# Reviewing a minibinder against a helix-turn-helix domain protein

The binder covers a mostly helical surface on the C-terminal part of a helix-turn-helix domain protein from a mine drainage metagenome. Nonpolar side chains occupy the middle of this surface, with charged ones toward either end.

Target sequence: MAHKKKHALCYLRTHRRLWGLTQQDLAGLMGFQSAGHVSRIENGKRDPTIETALACEVLFGVSPSVMFPQAYDAVEERVMRDIHRLDGTLSDTSAVDLRKRELLSSAFARAITRPNAC

Starting binder, 75 residues: DDEEEIKAYEIDRLKRLIEYADLALGVFRKIARSMNGKKGPSSKKAKDKKHAHAILRDLVKEKKEAFKKRLKELE

Co-folded model of the target and the binder:
Amino acid sequence: MAHKKKHALCYLRTHRRLWGLTQQDLAGLMGFQSAGHVSRIENGKRDPTIETALACEVLFGVSPSVMFPQAYDAVEERVMRDIHRLDGTLSDTSAVDLRKRELLSSAFARAITRPNAC
Amino acid sequence: DDEEEIKAYEIDRLKRLIEYADLALGVFRKIARSMNGKKGPSSKKAKDKKHAHAILRDLVKEKKEAFKKRLKELE
């Protein structure tokens, strides 16, 4: 299937440019072998690893969910689907299952109250 | 172009947020049923916990309305 240019919202380029860093500068700071790796992440052609997302937080002070919202959204969608599935298996009369539901409801609330960063 | 893609992303995001809100409200109803079914007199801690969940439920309802308004503006 042909890959369409750019559906991913990723703010790495924005923050890199804000501070005047070249893609090569950033590659060095992140421990990447090349500027091309930075380019692929910025253009949505490669998801950041957890180490990369954390390094961006160290360098820019921007959390992974804010820096990489489309990558976050993909994980969120899968997790929310699995939360819904788990909720369907829980008993209304079990104290343990009530505690589980409290976590699940908190996860929905966090997703709903997350800033609309677009 | 970029403006159209950003708008399409926002629309898709809002639709997902509305879905999450509906799921959350379903979960809050089940939590309320579980807490109302508990035997014995309610403690202050139990009453406070029920109140906290009701506040969160109402926040989710408010957010859902805001998402729906925003979605209508973009569509």
């Amino acid at each position: 299937m042909a890959h369409k240019k750019k559906h991913a919202l990723c703010y790495l380029r924005t923050h890199r440019r804000l501070w005047g860093l070249t893609q090569q500068d950033l590659a060095g700071l992140m421990g990447f072998q090349s500027a091309g790796h930075v380019s692929r992440i910025e253009n949505g052609k490669r998801d950041p690893t957890i180490e990369t997302a954390l390094a961006c937080e160290v360098l820019f002070g921007v959390s992974p969910s804010v820096m990489f919202p489309q990558a976050y959204d993909a994980v969120e969608e899968r997790v929310m689907r699995d939360i819904h599935r788990l909720d369907g298996t829980l008993s209304d009369t079990s104290a343990v299952d009530l505690r589980k539901r409290e976590l699940l409801s908190s996860a929905f609330a966090r997703a709903i109250t997350r800033p609309n960063a677009c | 172009d970029d403006e159209e893609e950003i708008k399409a992303y926002e629309i898709d995001r809002l639709k997902r947020l509305i879905e999450y809100a509906d799921l959350a409200l379903g979960v809050f109803r089940k939590i309320a049923r579980s807490m109302n079914g508990k035997k014995g007199p309610s403690s202050k801690k139990a009453k406070d916990k029920k109140h906290a969940h009701a506040i969160l439920r109402d926040l989710v309802k408010e957010k859902k309305e805001a998402f729906k308004k925003r979605l209508k503006e973009l569509e």

The binder's first helix runs from the target's acidic Asp73 and Glu76, across Met80 and Phe108, to Asp87, Asp92 and Arg101. Its second helix lies along the target from Glu102 to Thr113. All structures and binding effects here are model predictions, and experiments might show something different. Each step makes one or two substitutions in the baseline, the best design up to that point.

## Step 1: Val27Phe/Lys49Arg

The binder's Val27, in the first helix, packs against the target's Arg101 and Ser105, while Lys49, in the second, forms a salt bridge with Glu102. Replacing them with phenylalanine and arginine is expected to reduce affinity sharply. The model finds no reliable binding position. Arginine keeps the charge, so crowding by the aromatic ring is the likelier cause, though neither change is tested alone.

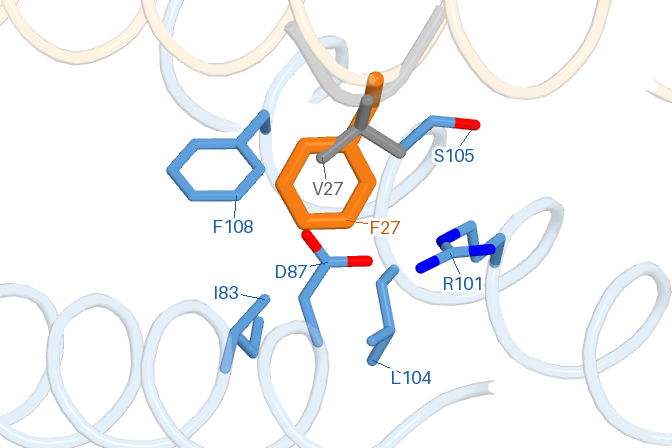
Val27Phe near the target's Asp87, Arg101, Ser105 and Phe108, with the old side chain gray, the new one orange and target residues blue. In every panel, a dashed line is a polar contact in that particular model; a bond that most other predictions lack is treated as absent in the text.

## Step 2: Arg13Leu

Arg13, early in the binder's first helix, forms salt bridges with the target's Asp73 and Glu76, though it also lies near the like-charged Arg114. With leucine here, the predicted effect is negative, and the binder's placement becomes uncertain. This single substitution suggests that pairing with the two carboxylates is worth more than relief from the nearby positive charge.

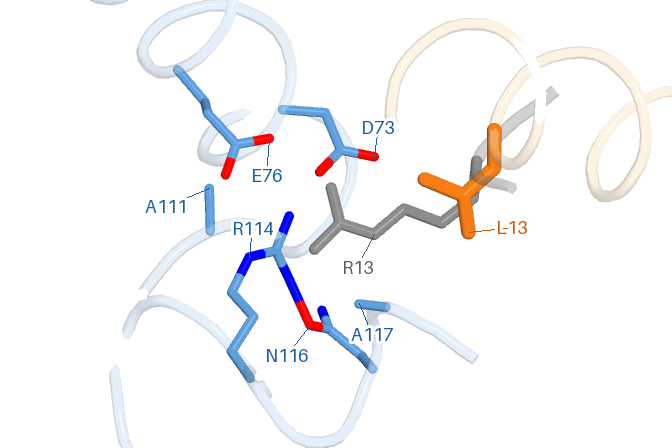
Arg13Leu with the target's Asp73, Glu76 and Arg114.

## Step 3: Val27Asn/Phe28Ile

Val27 becomes polar, and its neighbor Phe28, which rests on the target's Ser105, becomes smaller. The pair scores below the baseline and yields no dependable complex. Reshaping two adjacent contacts may unsettle the helix in this setting, but there are no new contacts from which to judge either residue.

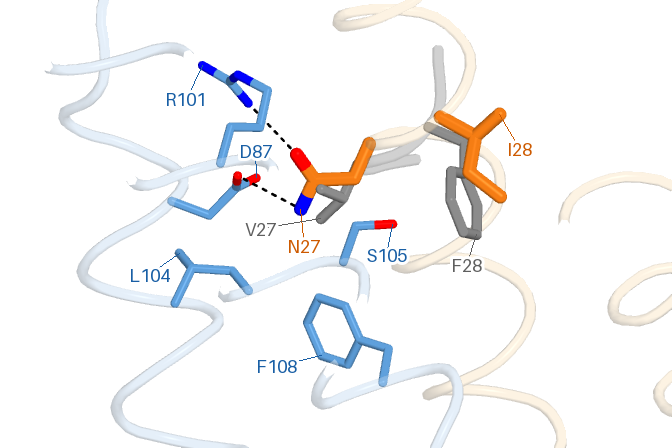
Val27Asn/Phe28Ile with the target's Asp87, Arg101, Ser105 and Phe108.

## Step 4: Tyr20Asn/Lys49Phe

The binder's Tyr20 spans the target's Glu76, Met80, Ala111 and Ile112, and Lys49 pairs with Glu102. Asparagine and phenylalanine in their places are predicted to weaken binding greatly, leaving no trustworthy docked structure. Asparagine offers little nonpolar surface and phenylalanine cannot form a salt bridge, so either loss could be responsible.

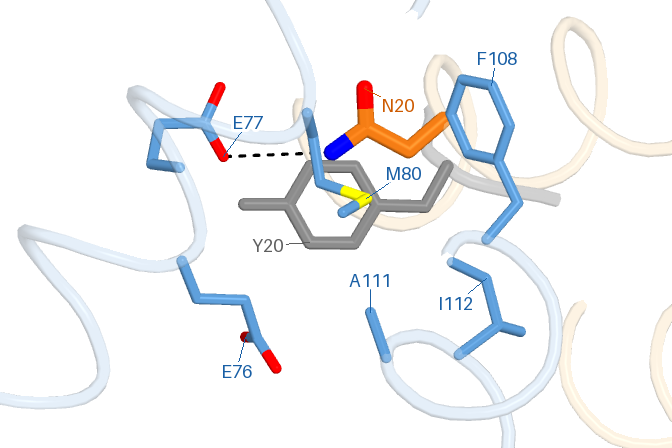
Tyr20Asn with the target's Glu76, Met80, Ala111 and Ile112.

## Step 5: Lys30Val/Val60Ala

The binder's Lys30 forms a salt bridge with the target's Asp87 while lying against the like-charged Arg101. Val60, in the second helix, touches Ile112. Changing them to valine and alanine is predicted to be deleterious, and the binding position is unresolved. A branched side chain may fit poorly at 30, or alanine may cover too little of Ile112.

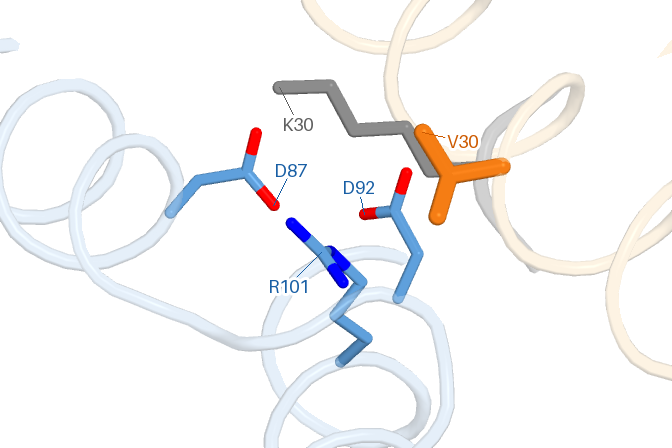
Lys30Val with the target's Asp87, Asp92 and Arg101.

## Step 6: Arg16Pro/Met35Trp

The binder's Arg16 lies against the target's Asp73 and forms a salt bridge with it, whereas Met35 only grazes Leu98 and Glu102. Introducing proline and tryptophan is expected to reduce affinity. The model cannot place this binder with confidence. Proline removes a charge and interrupts helical hydrogen bonding, making it the main suspect, although tryptophan's bulk may contribute.

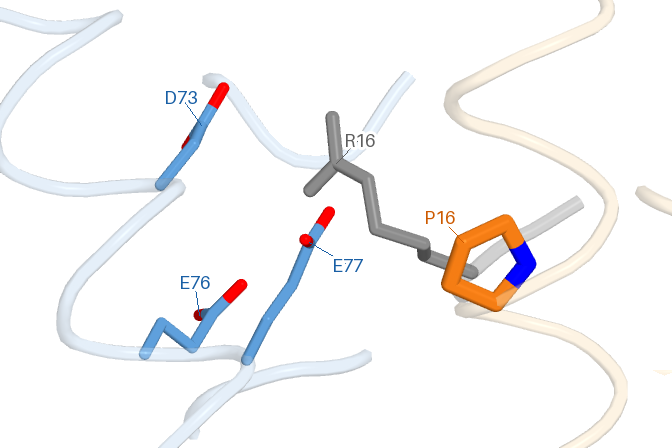
Arg16Pro with the target's Asp73, Glu76 and Glu77.

## Step 7: Ala24Gly/Phe28Ile

Two side chains one turn apart on the binder shrink: Ala24, which touches the target's Phe108, and Phe28, which touches Ser105. The predicted effect is positive, and this design becomes the baseline.

Both new residues make only glancing contact. Elsewhere, the binder's Leu17 reaches Ile112 and Val27 reaches Asp87, while Tyr20 leaves Ile112 and Ser34 leaves Leu98. Less bulk may let the helix settle more comfortably, but the credit belongs to the pair.

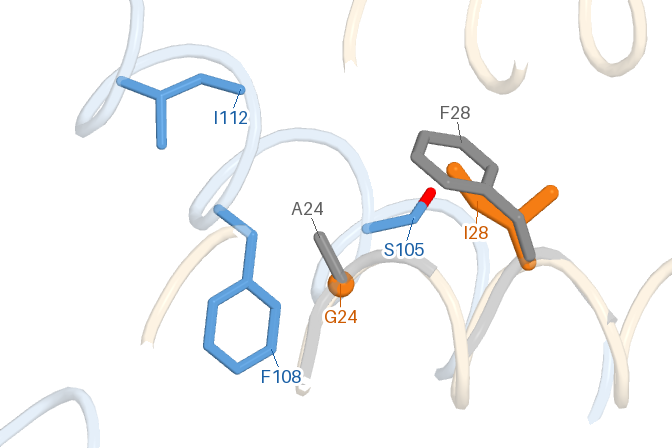
Ala24Gly/Phe28Ile with the target's Ser105, Phe108 and Ile112.

## Step 8: Glu10Asp/Arg13Gln

The binder's Glu10 and Arg13 both touch the target's Cys118, and Arg13 still bridges Asp73 and Glu76. With aspartate and glutamine, the design scores below the baseline.

Asp10 has no lasting contact, and Gln13 hydrogen bonds to the target's His7 instead of the acids. The binder's Tyr9 also loses its hydrogen bond to Asp73. Together with step 2, this suggests that position 13 benefits from positive charge, for which polarity alone is a poor replacement.

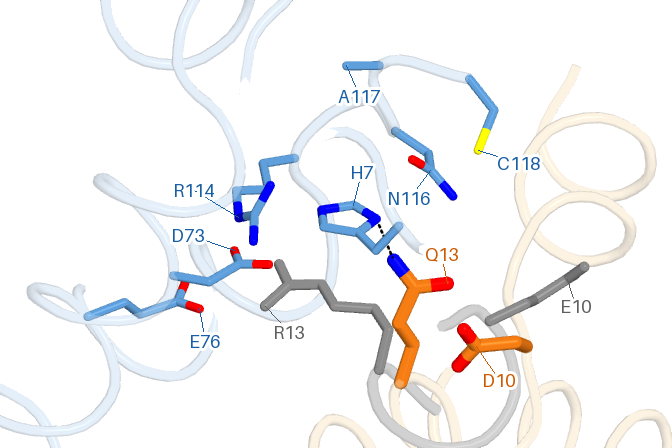
Glu10Asp/Arg13Gln with the target's His7, Asp73, Glu76 and Cys118.

## Step 9: Tyr9Ala/Leu17Phe

The binder's Tyr9 touches the target's Leu9 and hydrogen bonds to Asp73, while Leu17 rests on Ile112 and Ala117. Substituting alanine and phenylalanine is predicted to weaken binding.

Ala9 falls out of contact, and Phe17 brushes several residues, including Glu76 and Ile112, without packing firmly. The binder's Arg13 loses both salt bridges. Tyr20 gains contact with Ala111 and Ile112, but apparently this does not offset the disruption at the acidic patch.

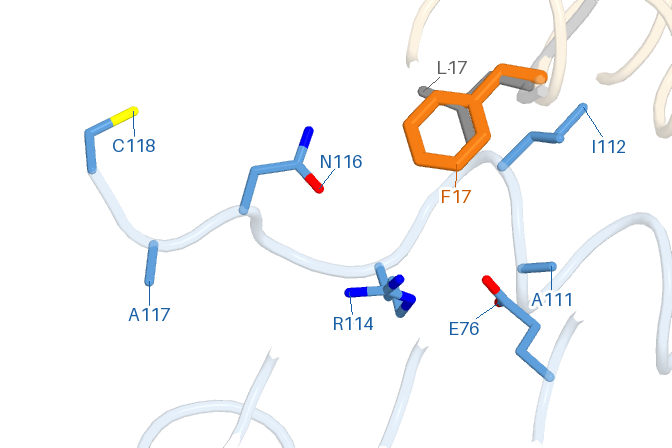
Leu17Phe with the target's Glu76, Ile112, Arg114 and Ala117.

## Step 10: Glu5His/Tyr20Leu

Glu5, near the binder's N-terminus, touches the target's Lys6, and Tyr20 now lies on Glu76 and Met80. The change to histidine and leucine is predicted to be neutral, so the baseline stays.

His5 makes no steady contact. Leu20 keeps Met80 and adds the target's Glu77 and Arg81, as neighboring contacts rearrange. A sizeable nonpolar side chain seems able to serve at 20 without an aromatic ring.

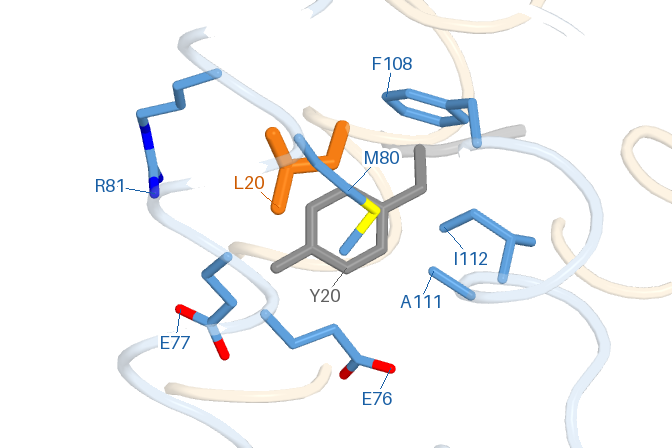
Tyr20Leu with the target's Glu76, Glu77, Met80 and Arg81.

## Step 11: Leu23Trp

Leu23, midway along the binder's first helix, packs against the target's His84 and Phe108. Tryptophan here is expected to enhance affinity and is carried forward.

Trp23 keeps both contacts, extends to Met80 and Arg81, and hydrogen bonds to His84. The broad indole ring probably covers surface that leucine leaves exposed. This lone substitution earns the gain even though the binder's Arg16 loses its salt bridge to Asp73.

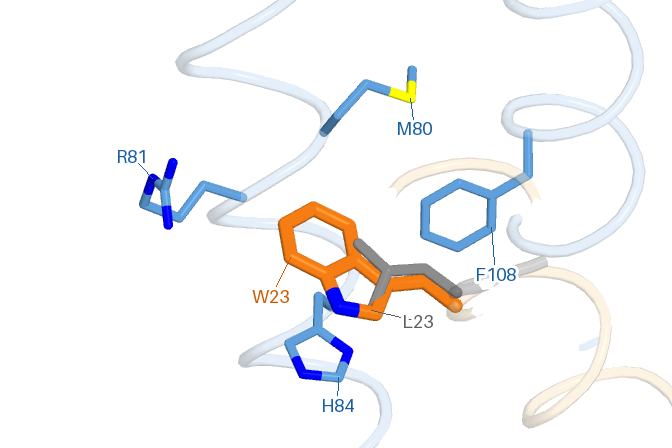
Leu23Trp with the target's Met80, Arg81, His84 and Phe108.

## Step 12: Tyr20Ala/Ser34Met

The binder's Tyr20 covers the target's Glu76 and Met80, and Ser34 hydrogen bonds to the backbone of Asp92, in a loop. For alanine and methionine, the predicted effect is negative.

Ala20 retains only Met80. Met34 packs against Asp92 and Leu98 but gives up the hydrogen bond, and the binder's Trp23 loses its own to His84. Reduced coverage at 20 would fit the earlier results there, although the missing serine hydroxyl could matter as much.

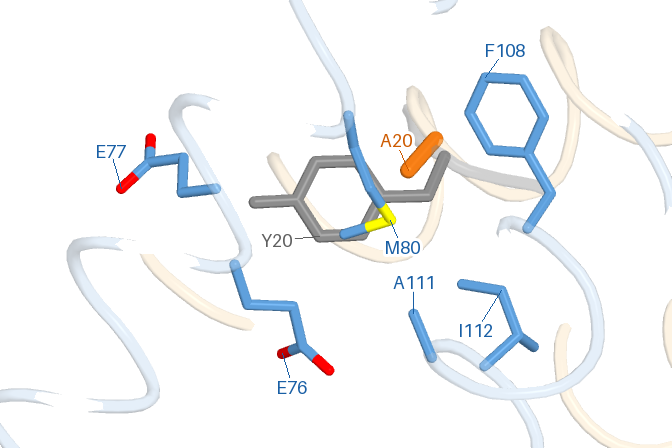
Tyr20Ala with the target's Glu76, Met80 and Phe108.

## Step 13: Leu14Met/Phe67Glu

The binder's Leu14 has no stable target contact, while Phe67, late in the second helix, touches the target's Ile112. With methionine and glutamate, the design scores level with the baseline and is not adopted.

Neither new residue engages the target, suggesting that the Phe67 contact is dispensable. The binder's Arg13 trades its salt bridges for a hydrogen bond to the backbone of Arg114, while Arg16 regains Asp73, which may compensate.

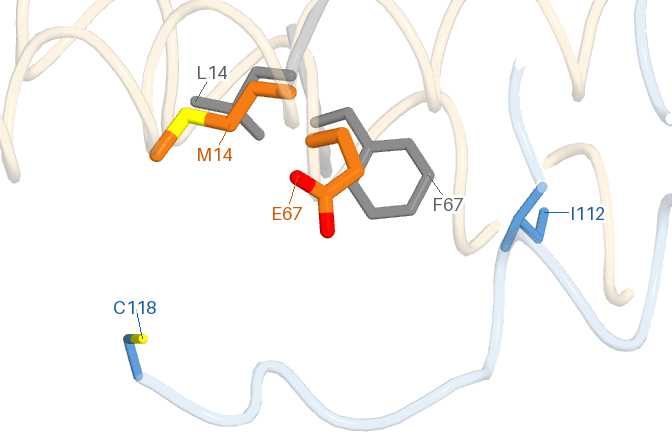
Leu14Met/Phe67Glu with the target's Ile112 and Cys118.

## Step 14: Val27Asp/Arg33Lys

The binder's Val27 sits among the target's Asp87, Arg101, Ser105 and Phe108, and Arg33 forms a salt bridge with Asp92. Aspartate and lysine at these positions are predicted to be strongly deleterious.

Asp27 pairs with Arg101 but brings a negative charge next to Asp87. Lys33 loses contact, and the binder's Lys30 salt bridge and Ser34 hydrogen bond both disappear. Repulsion and a loosened hold on the Asp92 loop probably outweigh the new ion pair.

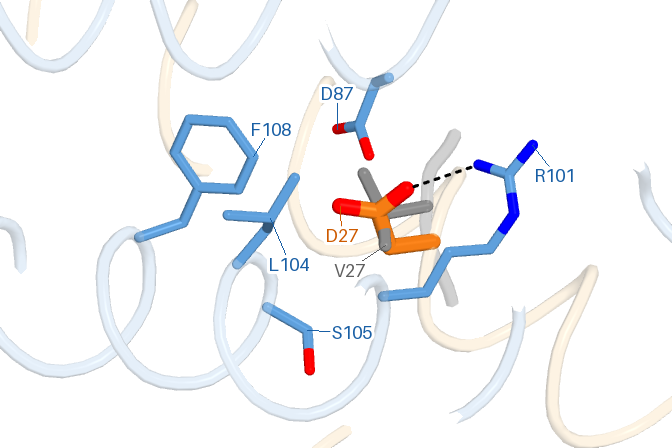
Val27Asp with the target's Asp87, Arg101, Ser105 and Phe108.

## Step 15: Ala21Met/Trp23Leu

The binder's Ala21, which just reaches the target's Ile112, becomes methionine. Trp23, which covers Met80, Arg81, His84 and Phe108, returns to leucine. This is expected to reduce affinity substantially, and no reliable complex emerges. Losing tryptophan presumably undoes the gain of step 11. Earlier designs dock with Leu23, however, so Met21 may add crowding of its own.

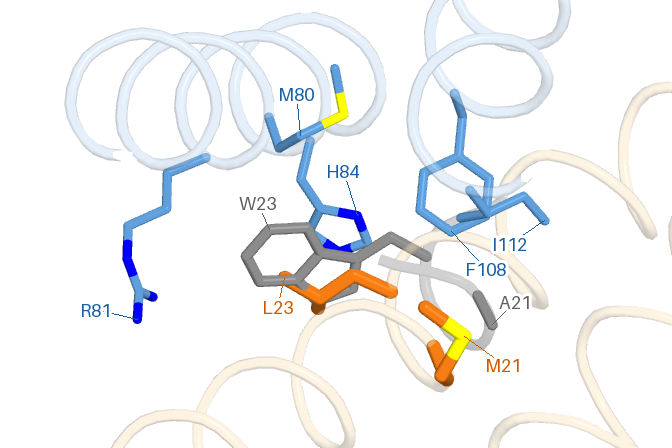
Ala21Met/Trp23Leu with the target's Met80, His84, Phe108 and Ile112.

## Step 16: Lys30Gly/His53Tyr

The binder's Lys30 still pairs with the target's Asp87 while pressing against Arg101, and His53, in the second helix, skims Glu102. Glycine and tyrosine are predicted to strengthen binding, and both enter the baseline.

Neither makes more than light contact. The binder's Val27 gains Leu104 and Arg33 packs onto Asp92, though it also nears Arg101. Trp23 loses its hydrogen bond. Removing lysine may relieve crowding and repulsion at Arg101, with glycine leaving room that valine in step 5 would not. Tyrosine's share cannot be separated.

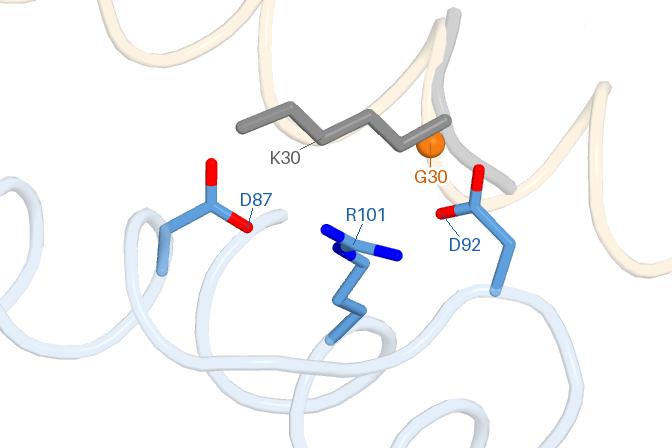
Lys30Gly with the target's Asp87, Asp92 and Arg101.

## Step 17: Gly26Ile/Val27Asn

The binder's Gly26, at the edge of the target's Asp87, becomes isoleucine. Val27, surrounded by Asp87, Arg101, Leu104, Ser105 and Phe108, becomes asparagine. The result scores above the baseline and replaces it.

Ile26 only brushes His84 and Asp87, but Asn27 hydrogen bonds to Asp87, Ser105 and the backbone of Arg101. The binder's Ser34 and Gly30 backbone also gain hydrogen bonds to Arg101. A neutral amide appears to suit this polar pocket without aspartate's repulsion. Asparagine is also part of the poorer design of step 3, so its value probably depends on the surrounding substitutions, Ile26 possibly included.

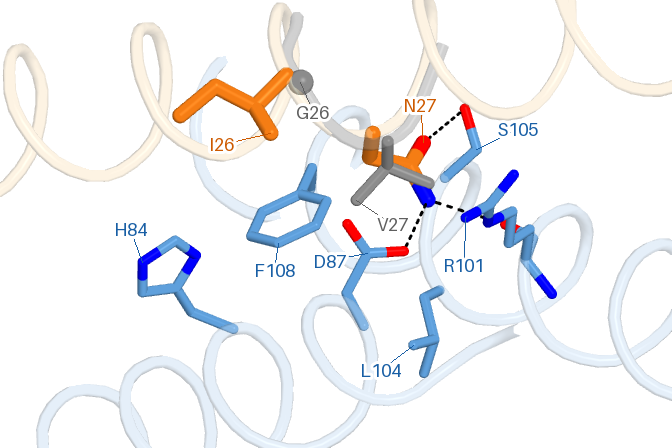
Gly26Ile/Val27Asn with the target's His84, Asp87, Arg101 and Ser105.

## Step 18: Gly37Leu/Lys63Leu

Gly37, at the end of the binder's first helix, has no persistent contact, and Lys63, in the second, leans on the target's Ile112. Leucine at both positions is predicted to leave binding essentially unchanged, and neither is kept.

Leu37 reaches Asp92, Leu63 retains Ile112, and the binder's Arg16 regains Asp73. Position 63 seems to need only a hydrocarbon chain, and the added contacts bring no evident benefit.

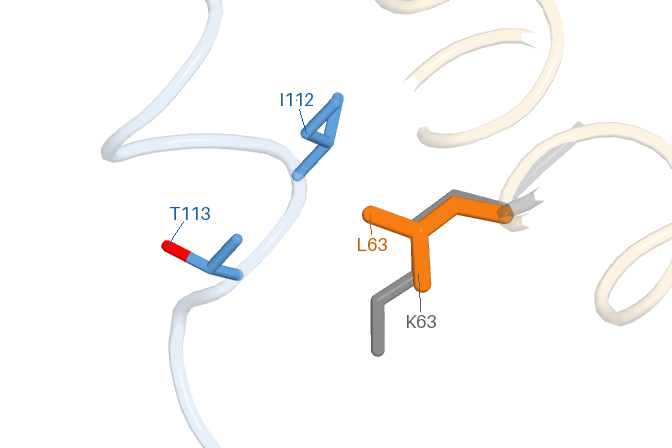
Lys63Leu with the target's Ile112 and Thr113.

## Step 19: Ile6Tyr/Lys49Leu

The binder's Ile6 grazes the target's Lys6, while Lys49 packs against Glu102 and forms a salt bridge with it. Tyrosine and leucine here are expected to reduce affinity.

Tyr6 only brushes the target's His7, and Leu49 scarcely reaches Glu102. The binder's Ile31 also loses Glu102, and Arg13 loses its bridge to Glu76. The missing charge at 49 is a plausible cause, but Tyr6 may share the responsibility.

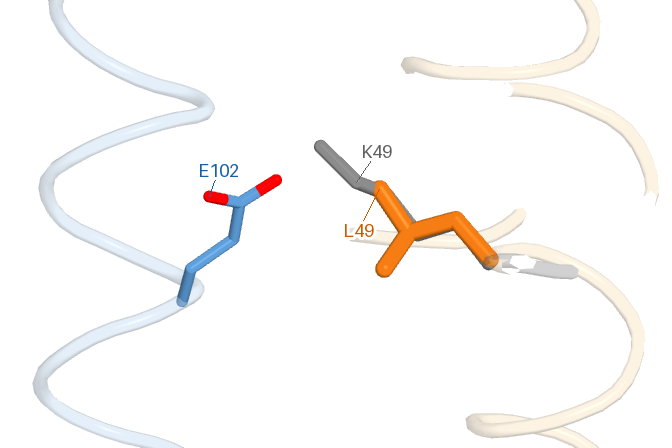
Lys49Leu with the target's Glu102.

## The resulting design

The best design is that of step 17, carrying Leu23Trp/Ala24Gly/Gly26Ile/Val27Asn/Phe28Ile/Lys30Gly/His53Tyr. It scores far above the starting binder, and its interface is predicted with confidence.

Final sequence: DDEEEIKAYEIDRLKRLIEYADWGLINIRGIARSMNGKKGPSSKKAKDKKHAYAILRDLVKEKKEAFKKRLKELE

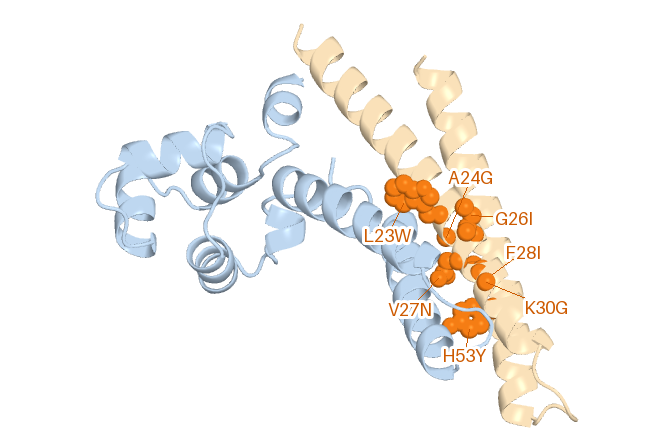
The final complex, with the target pale blue, the binder pale orange and side chains that differ from the start shown as orange spheres.

## What this target wants from a binder

The predictions favor broad nonpolar coverage in the center: tryptophan at binder position 23, over the target's Met80, Arg81, His84 and Phe108, and tyrosine or leucine at 20. Beside them, they favor reduced bulk at 24, 28 and 30, which in this setting accompanies an asparagine at 27 that hydrogen bonds to the target's Asp87, Arg101 and Ser105.

Toward the ends, they favor complementary charges and hydrogen bonds. The binder's Arg13 and Tyr9 engage the acidic patch around the target's Asp73, Arg33 and Ser34 hold the Asp92 loop, and Lys49 pairs with Glu102. Ile31 packs on the target's Leu98 and Val60 on Ile112, while binder positions 63 and 67 appear tolerant.

The modelled results argue against an uncharged residue at binder position 13, a small one at 20, a bulky or acidic one at 27, and proline within the first helix. Only positions 13 and 23 are tested alone, so the other preferences are inferences from paired substitutions.